Engineer: The target is a phage gp6-like head-tail connector protein from Thermoactinomycetaceae: MEELVNVVTLEEAKHHLRVEINEDDTYIESLIQVASQQAGTYTRRPWSYYGANVPLPIKQAILLIIGHLYENRESGTIPLQAEYLLQPYKLWLL

The starting design is a 90-residue minibinder: SSNLSFKELAEALELFFDYAEELLKEYGTEEYKKEAVKMRKAIRKMIEENPDDEEVIEIIKDQIDQIMFYAKKVGKVDPKKEKLYKEVMS

A model of the two together, with the target as the first chain:
């Protein structure tokens, strides 16, 4: 089952994090998956809804979540700015 | 094809949020009512900051589509809103 799409590439995540070495690549890839799942849970939309073209604000929200998780291992919630970016895309009248 | 301007789409969205508010007063949960306030505020801000943006146009259409889906679900489709919906989506 491939519900999680790799919306943010490893290179994009490393650029956002300002990480130039490869030692954390596997960890950063895991954060991409977690952050993407958190964003999808917030919007309540399957990734297939966007097809190949995920909106840039959603990608930016995922990057903010990745950065937050990379710096804060104990975080249980997504950053407020990521929520603000995701809000317009939320499926709310189900 | 749709010939509605960005301004006309934004105005249509305001009418649809008013309609959603009416439906939620009668059929909605407190959670839906709170979410409507948040959503309306967020999209107004997006519209104000990004006029004529193609992504914002798609968000406007998506919101109108969700509101019409809800109206159909609760069985209270307003014919004037249905006509406007067709103009938005054309």
């Amino acid at each position: 089952m491939e519900e999680l799409v790799n919306v943010v590439t490893l290179e994009e995540a490393k650029h956002h994090l300002r990480v130039e070495i490869n030692e954390d690549d596997t960890y950063i890839e895991s954060l991409i998956q977690v952050a993407s799942q958190q964003a999808g849970t917030y919007t309540r939309r399957p990734w297939s809804y966007y097809g190949a073209n995920v909106p840039l604000p959603i990608k930016q929200a995922i990057l903010l979540i990745i950065g937050h998780l990379y710096e804060n291992r104990e975080s249980g919630t997504i950053p407020l700015q990521a929520e603000y970016l995701l809000q317009p895309y939320k499926l709310w009248l189900l | 094809s749709s010939n509605l301007s960005f301004k006309e789409l934004a105005e249509a969205l305001e009418l649809f949020f008013d309609y959603a508010e009416e439906l939620l007063k009668e059929y909605g949960t407190e959670e839906y009512k709170k979410e409507a306030v948040k959503m309306r505020k967020a999209i107004r801000k997006m519209i104000e900051e990004n006029p004529d943006d193609e992504e914002v146009i798609e968000i406007i259409k998506d919101q109108i589509d969700q509101i019409m889906f809800y109206a159909k679900k609760v069985g209270k489709v307003d014919p004037k809103k249905e006509k406007l919906y067709k103009e938005v989506m054309s």

Where do they meet?

Analyst: The binder's second and third helices lie against the target's C-terminal region: helical residues including Tyr84, Gln87, Pro88 and Tyr89, then a largely hydrophobic tail of Lys90, Leu91, Trp92, Leu93 and Leu94. Target Arg45 and Pro55 also take part. Every structure here is computed, and every effect on binding reflects a prediction model's rating of the interface, not a measurement.

Engineer: The first step combines Glu35Leu, Gln66Ile and Phe69Asp. Binder Glu35 forms a salt bridge with target Lys90 and a hydrogen bond with Gln87, Gln66 bonds to the tail's backbone, and Phe69 grazes its tip. What happens?

Analyst: Computed binding goes down sharply, and the binder has no reliable placement. Leucine and isoleucine side chains cannot make those polar bonds, a plausible cause, though the three effects cannot be separated.

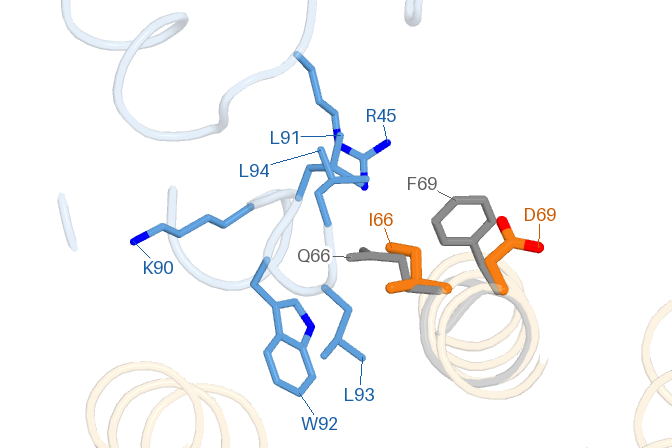
Gln66Ile and Phe69Asp are overlaid on the earlier pose near target Trp92, Leu93 and Leu94, with old side chains gray, new ones orange and target residues blue. Each close-up shows one of several predicted models, with close polar atoms joined by dashes; a bond that most other predictions lack is treated as absent in the text.

Engineer: Back on the starting design, what about Ile59Tyr? That helix 3 isoleucine rests against target Tyr89.

Analyst: It comes out far behind in the prediction, with no dependable docking. The space beside target Tyr89 may suit a compact aliphatic group better than a long, rigid ring.

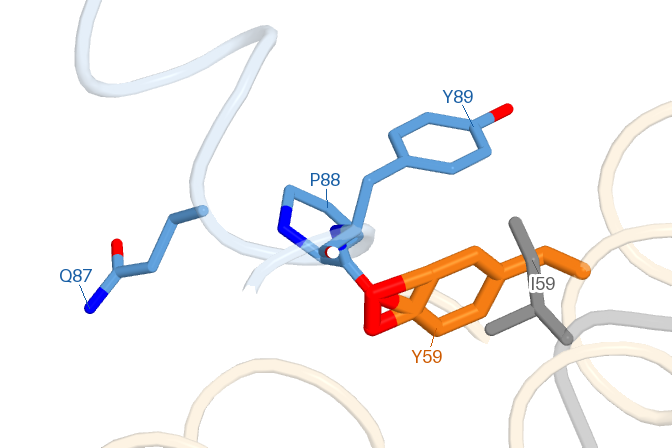
Ile59Tyr is shown with target Gln87, Pro88 and Tyr89.

Engineer: How do Tyr32Phe, Glu55Gln and Gln66Asn fare together? Binder Tyr32 hydrogen-bonds to the backbone of target Leu94, Glu55 to target Tyr89, and Gln66 to the backbone of target Trp92 and Leu93.

Analyst: They are predicted to diminish binding greatly, leaving the complex uncertain. Similar residues need not bond alike: these remove a hydroxyl, a charge and one carbon of reach, and any of those losses could matter.

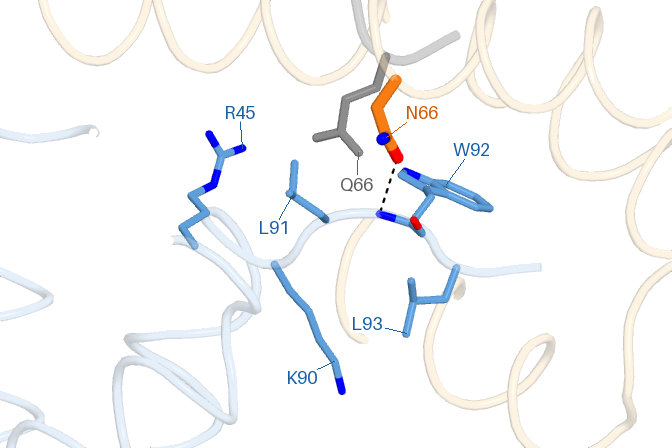
Gln66Asn appears beside target Arg45 and Lys90 through Leu93.

Engineer: Next come Asp62Leu, Gln66Val and Tyr70Asp on helix 3. Asp62 pairs with target Arg45, Gln66 holds the tail's backbone, and Tyr70 leans on target Leu93.

Analyst: The variant is far inferior by the score and finds no convincing position. Two polar contacts turn hydrophobic while a hydrophobic one turns charged, so all three may be mismatched.

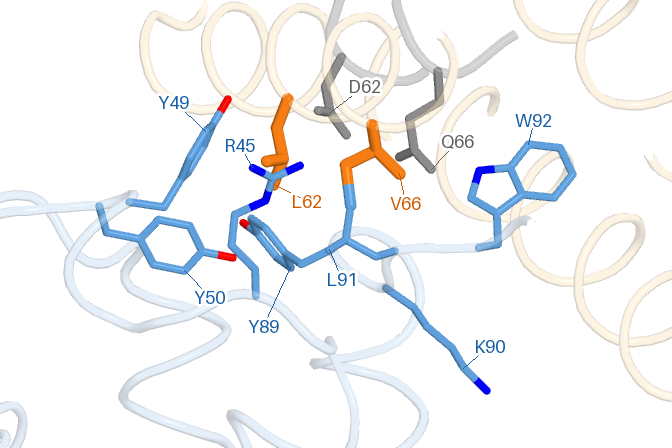
Gln66Val and Asp62Leu are drawn near target Arg45, Tyr49, Leu91 and Trp92.

Engineer: And Glu35Ala alone? Besides bonding to target Gln87 and Lys90, this helix 2 glutamate lies against target Trp92.

Analyst: That is computed to be strongly unfavorable, with no trustworthy bound arrangement. A methyl group has neither the charge nor the reach of glutamate, which probably explains it.

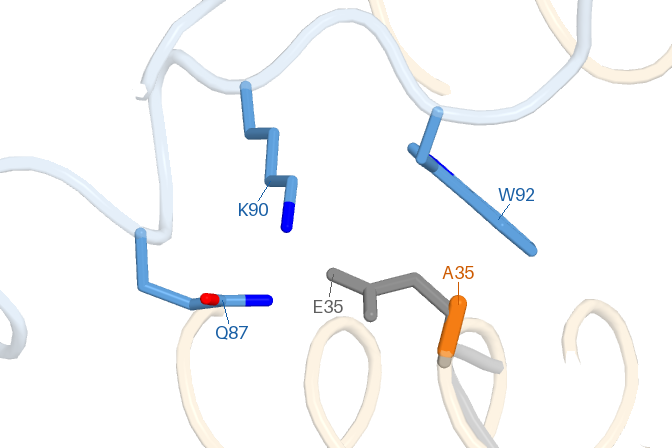
Glu35Ala is laid onto the earlier pose with target Gln87, Lys90 and Trp92.

Engineer: What does Glu35Val do, facing the same three target residues?

Analyst: Computed binding again drops steeply, and the placement is unresolved. Extra hydrophobic bulk does not compensate, suggesting that this position needs glutamate's polar bonds.

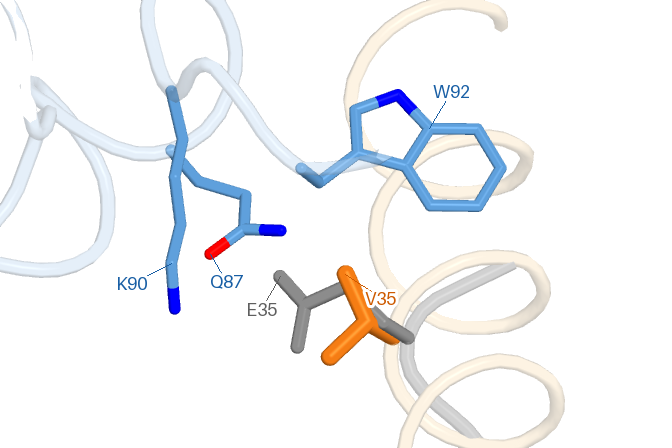
Glu35Val is superimposed on the earlier pose beside target Gln87, Lys90 and Trp92.

Engineer: Now take Ala36Leu, Lys38Gln and Ile59Gly. The original residues touch target Trp92, Gln87 and Tyr89, respectively.

Analyst: The combination falls far behind in the prediction and yields no credible complex. Glycine removes a packing side chain and can loosen a helix, but no single substitution can be blamed here.

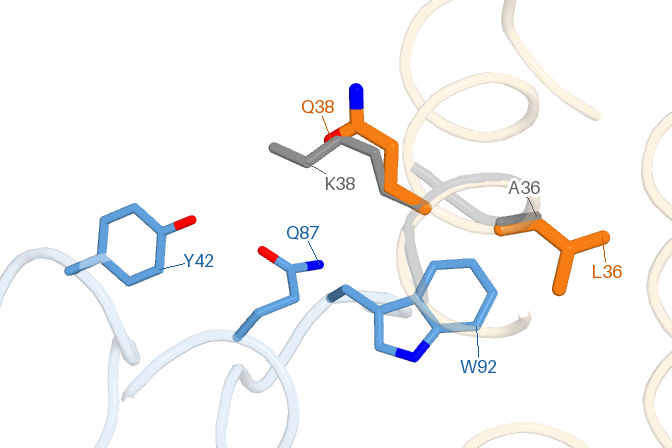
Lys38Gln and Ala36Leu are placed on the earlier pose near target Tyr42, Gln87 and Trp92.

Engineer: What about Met39Thr? This helix 2 methionine lies across target Gln87, Lys90 and Trp92.

Analyst: It is predicted to boost binding, and the variant becomes the best design so far. Thr39 keeps the contact with target Trp92 and adds a hydrogen bond to Gln87. Binder Phe17 now reaches target Trp92, Ala42 meets target Tyr84, and Gln63 bonds to the backbone of target Pro88, although some packing against target Leu93 is lost. The shorter side chain may let the helices settle closer.

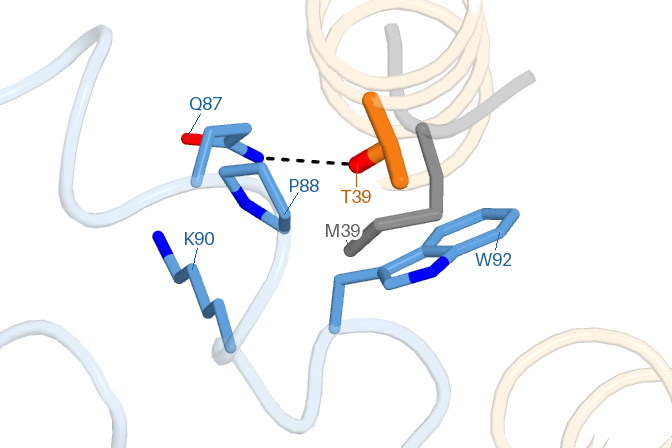
Met39Thr is shown among target Gln87, Pro88, Lys90 and Trp92.

Engineer: With Thr39 carried forward, how does Ile59Tyr do? The isoleucine now contacts both Pro88 and Tyr89 of the target.

Analyst: It is much inferior by the score. Tyr59 touches only target Tyr89, binder Glu55 loses its hydrogen bond to that residue, and binder Ile43 leaves target Pro88. A salt bridge appears between binder Lys38 and target Glu83, but the ring seems to unseat its neighbors.

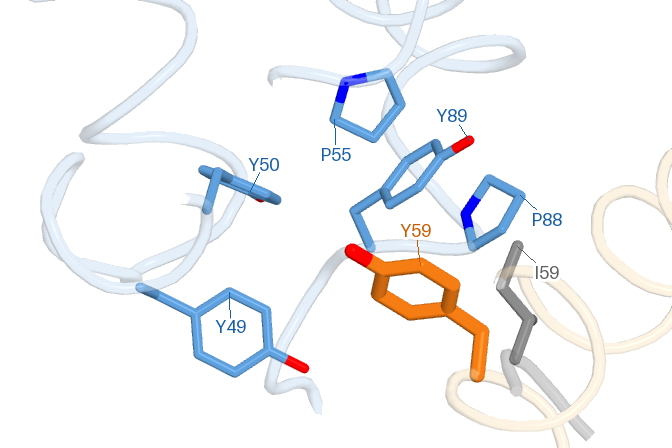
Ile59Tyr is drawn with target Tyr49, Tyr50, Pro55, Pro88 and Tyr89.

Engineer: The next step is Asp62Gly, at the binder's salt bridge to target Arg45.

Analyst: Computed binding goes down. Gly62 makes no lasting contact with the target, so the missing charge pair is the likely cost, perhaps along with a more flexible helix.

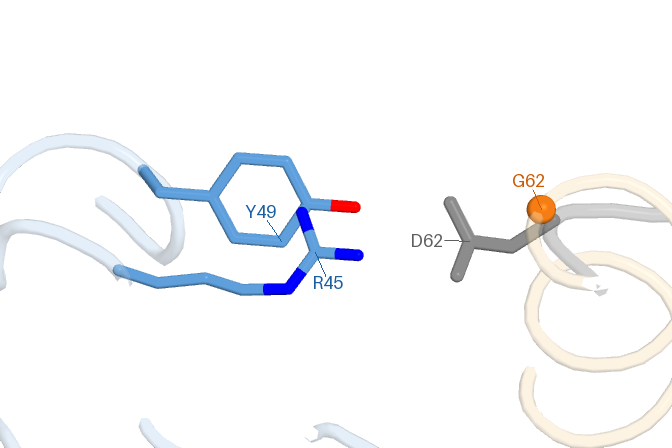
Asp62Gly appears opposite target Arg45 and Tyr49.

Engineer: And Lys45Ala, where the binder's helix 2 lysine rests on target Tyr84?

Analyst: The prediction is essentially level, and Lys45 stays. Alanine only brushes the ring, so this contact appears to contribute little.

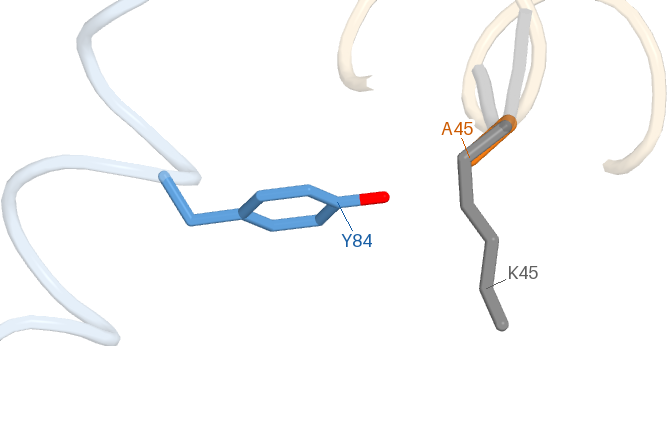
Lys45Ala is shown next to target Tyr84.

Engineer: One turn away, binder Ala42 sits against target Tyr84, Gln87 and Pro88. What does Ala42Phe do?

Analyst: It is predicted to diminish binding severely. Phe42 still touches target Tyr84 and Gln87 but misses Pro88, and binder Met46 comes off target Tyr89. The ring probably props apart surfaces that alanine lets meet.

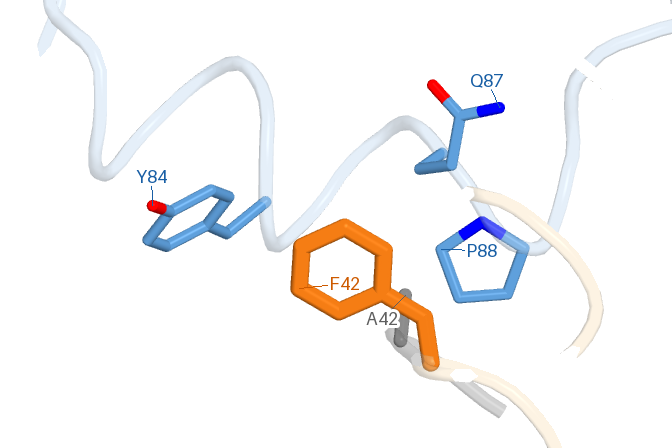
Ala42Phe faces target Tyr84, Gln87 and Pro88.

Engineer: What of Ala42Met at that spot, together with Ile43Tyr and Ile67Gln? Ile43 contacts target Pro88, while Ile67 only skims target Leu93.

Analyst: The set is computed to be highly unfavorable, and no clear binding mode emerges. Crowding around target Pro88 would fit the phenylalanine result, though these substitutions are not isolated.

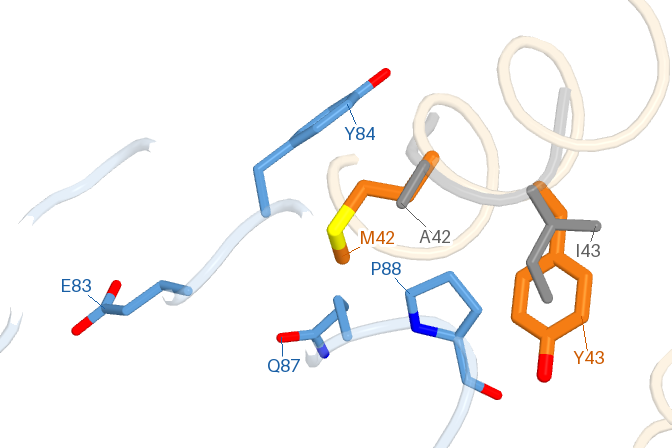
Ala42Met and Ile43Tyr are overlaid on the earlier pose by target Glu83, Tyr84, Gln87 and Pro88.

Engineer: How about Ala36Leu by itself? That helix 2 alanine touches target Trp92.

Analyst: It comes out ahead in the prediction and joins Thr39 in the best design so far. Leu36 lies against target Trp92, which binder Phe17 gives up, and binder Ile67 regains target Leu93. Leucine probably covers the indole ring more fully. The earlier loss involving Leu36 may reflect its two companion substitutions, or the methionine then at position 39.

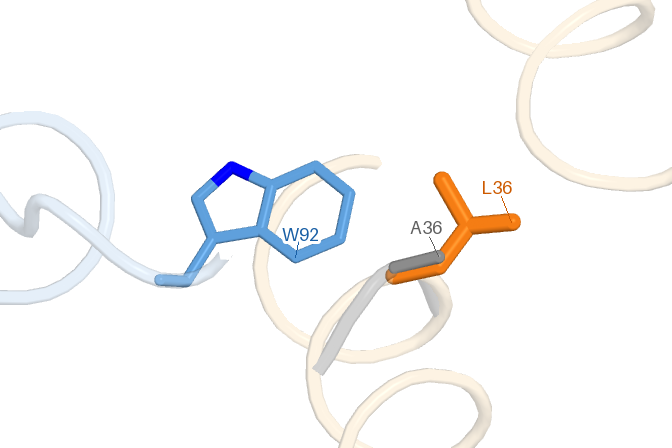
Ala36Leu is drawn beside target Trp92.

Engineer: On helix 3, Gln63 hydrogen-bonds to target Trp92 and the backbone of target Pro88. What follows from Gln63His?

Analyst: Computed binding is about unchanged, so the substitution is not adopted. Histidine makes both bonds, apparently standing in for glutamine. At target Leu94, binder Lys73 gains a backbone hydrogen bond while binder Phe69 loses its packing.

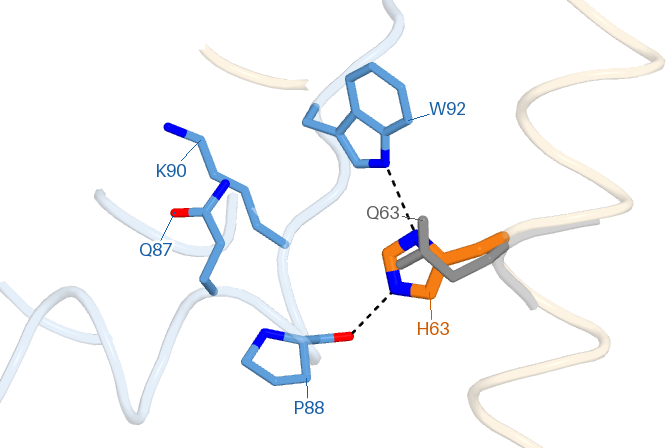
Gln63His is shown with target Gln87, Pro88, Lys90 and Trp92.

Engineer: Then comes Glu55Met. The binder's glutamate lies against target Pro55 and Tyr89, and hydrogen-bonds to the latter.

Analyst: This one is inferior by the score. Methionine preserves both packing contacts but not the hydrogen bond, which suggests that the carboxylate matters.

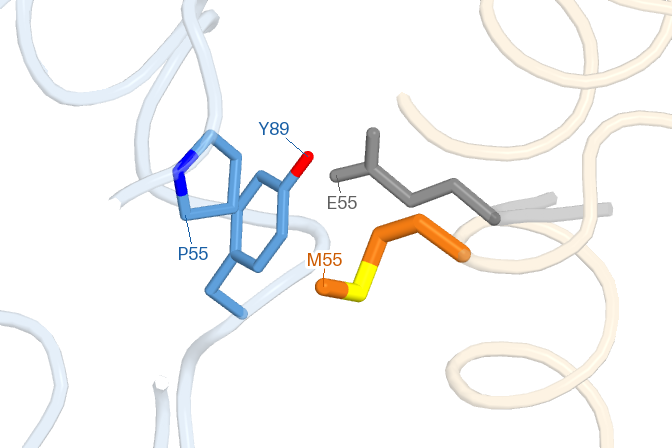
Glu55Met appears with target Pro55 and Tyr89.

Engineer: What about Lys38Gly? This helix 2 lysine rests on target Gln87, close to the like charge of target Lys90.

Analyst: Computed binding goes down a long way. Gly38 hardly reaches target Gln87, binder Glu35 and Thr39 both lose their bonds to it, and binder Ala42 leaves target Tyr84, although Lys73 bonds to the tail. Lost packing and helix stability probably outweigh any relief of repulsion.

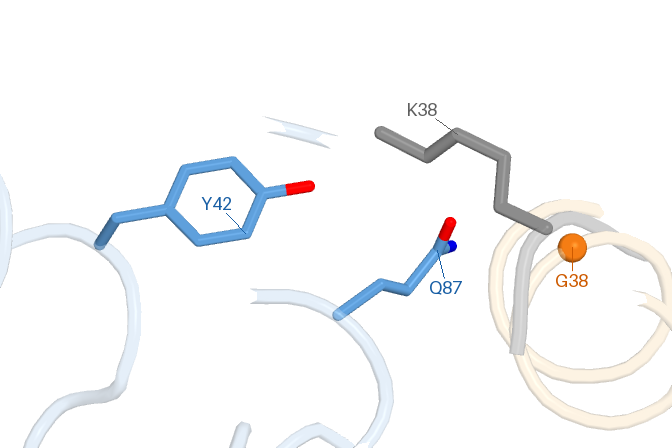
Lys38Gly is drawn near target Tyr42 and Gln87.

Engineer: The next step combines Ile43Val, Gln63His and Phe69Asn. Ile43 touches target Pro88, Gln63 links target Pro88 and Trp92, and Phe69 rests on target Leu94.

Analyst: The variant is superior by the score, and all three enter the best design so far. Val43 retains its contact, His63 keeps both hydrogen bonds and also presses against target Pro88, and Asn69 has no persistent partner. Binder Ile67 reaches target Trp92, and Lys73 bonds to the backbone of target Leu94. Histidine alone is neutral, so perhaps the smaller valine gives it room, but the credit belongs to the group.

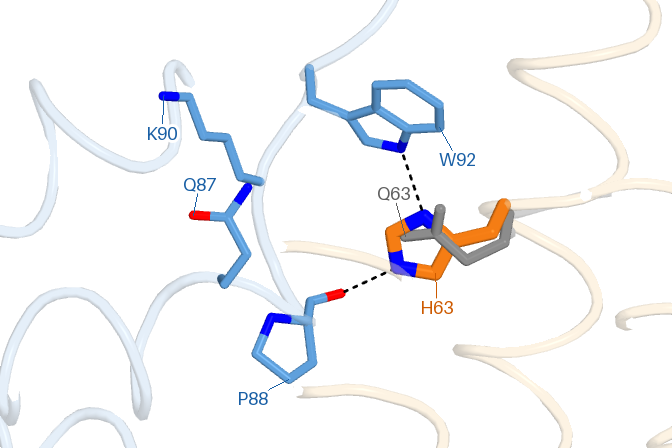
Gln63His sits among target Gln87, Pro88, Lys90 and Trp92.

Engineer: And Phe17Leu, Lys41Tyr and Tyr70Phe? Phe17 on helix 1 just grazes target Trp92, Lys41 contacts target Tyr84, and Tyr70 covers target Leu93.

Analyst: The prediction is roughly a tie, so none is kept. Leu17 has no stable target contact, Tyr41 only skims target Tyr84, and Phe70 still covers target Leu93, while binder Glu35 adds packing against target Lys90. These positions seem tolerant, though opposing effects could cancel.

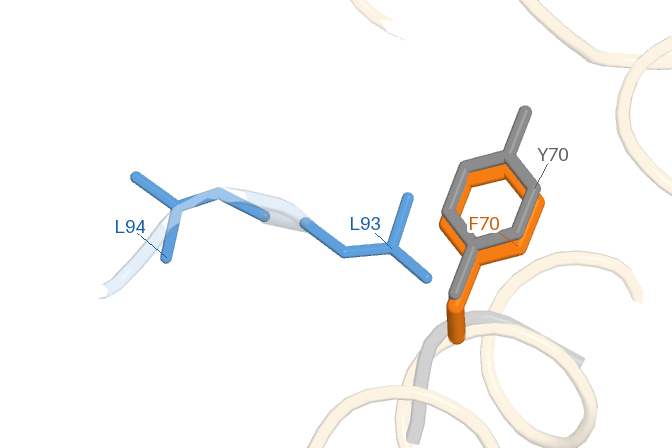
Tyr70Phe is shown beside target Leu93 and Leu94.

Engineer: Which design is best overall?

Analyst: The one carrying Ala36Leu, Met39Thr, Ile43Val, Gln63His and Phe69Asn. It comes out far ahead of the start in the prediction, with a confidently modelled interface. Its sequence is: SSNLSFKELAEALELFFDYAEELLKEYGTEEYKKELVKTRKAVRKMIEENPDDEEVIEIIKDHIDQIMNYAKKVGKVDPKKEKLYKEVMS

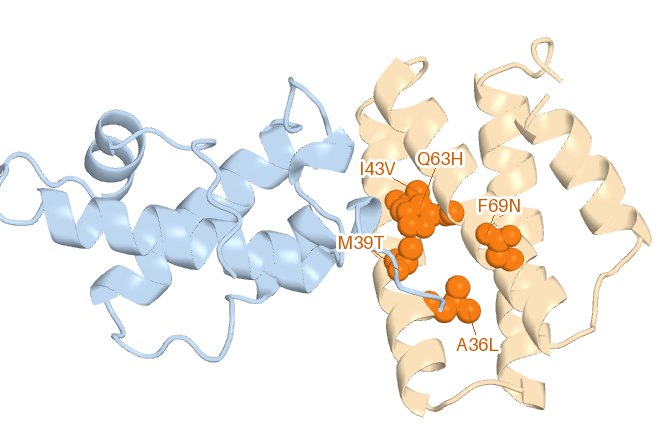
The whole final complex shows the target in pale blue and the binder in pale orange, with side chains that differ from the start as orange spheres.

Engineer: So what does this target want from a binder?

Analyst: The predictions favor hydrophobic cover for the target's tail, with binder Leu36 and Ile67 on Trp92 and aromatic rings at binder positions 32 and 70 on Leu93. Around that, they favor well-matched polar groups: Glu35 for target Lys90 and Gln87, Thr39 for target Gln87, Glu55 for target Tyr89, Asp62 for target Arg45, and histidine or glutamine at 63 between target Pro88 and Trp92. Binder Gln66 bonds to the tail's backbone and looks worth keeping, though it is only changed in combinations.

Near target Pro88 and Tyr89, they favor compact nonpolar side chains: alanine at binder position 42, valine or isoleucine at 43, and isoleucine at 59. Binder position 45 appears more forgiving, as may 17 and 41. The changes to avoid, by these predictions, are bulky rings at 42 or 59, nonpolar replacements for the glutamates at 35 and 55, and glycine in place of Lys38 or Asp62.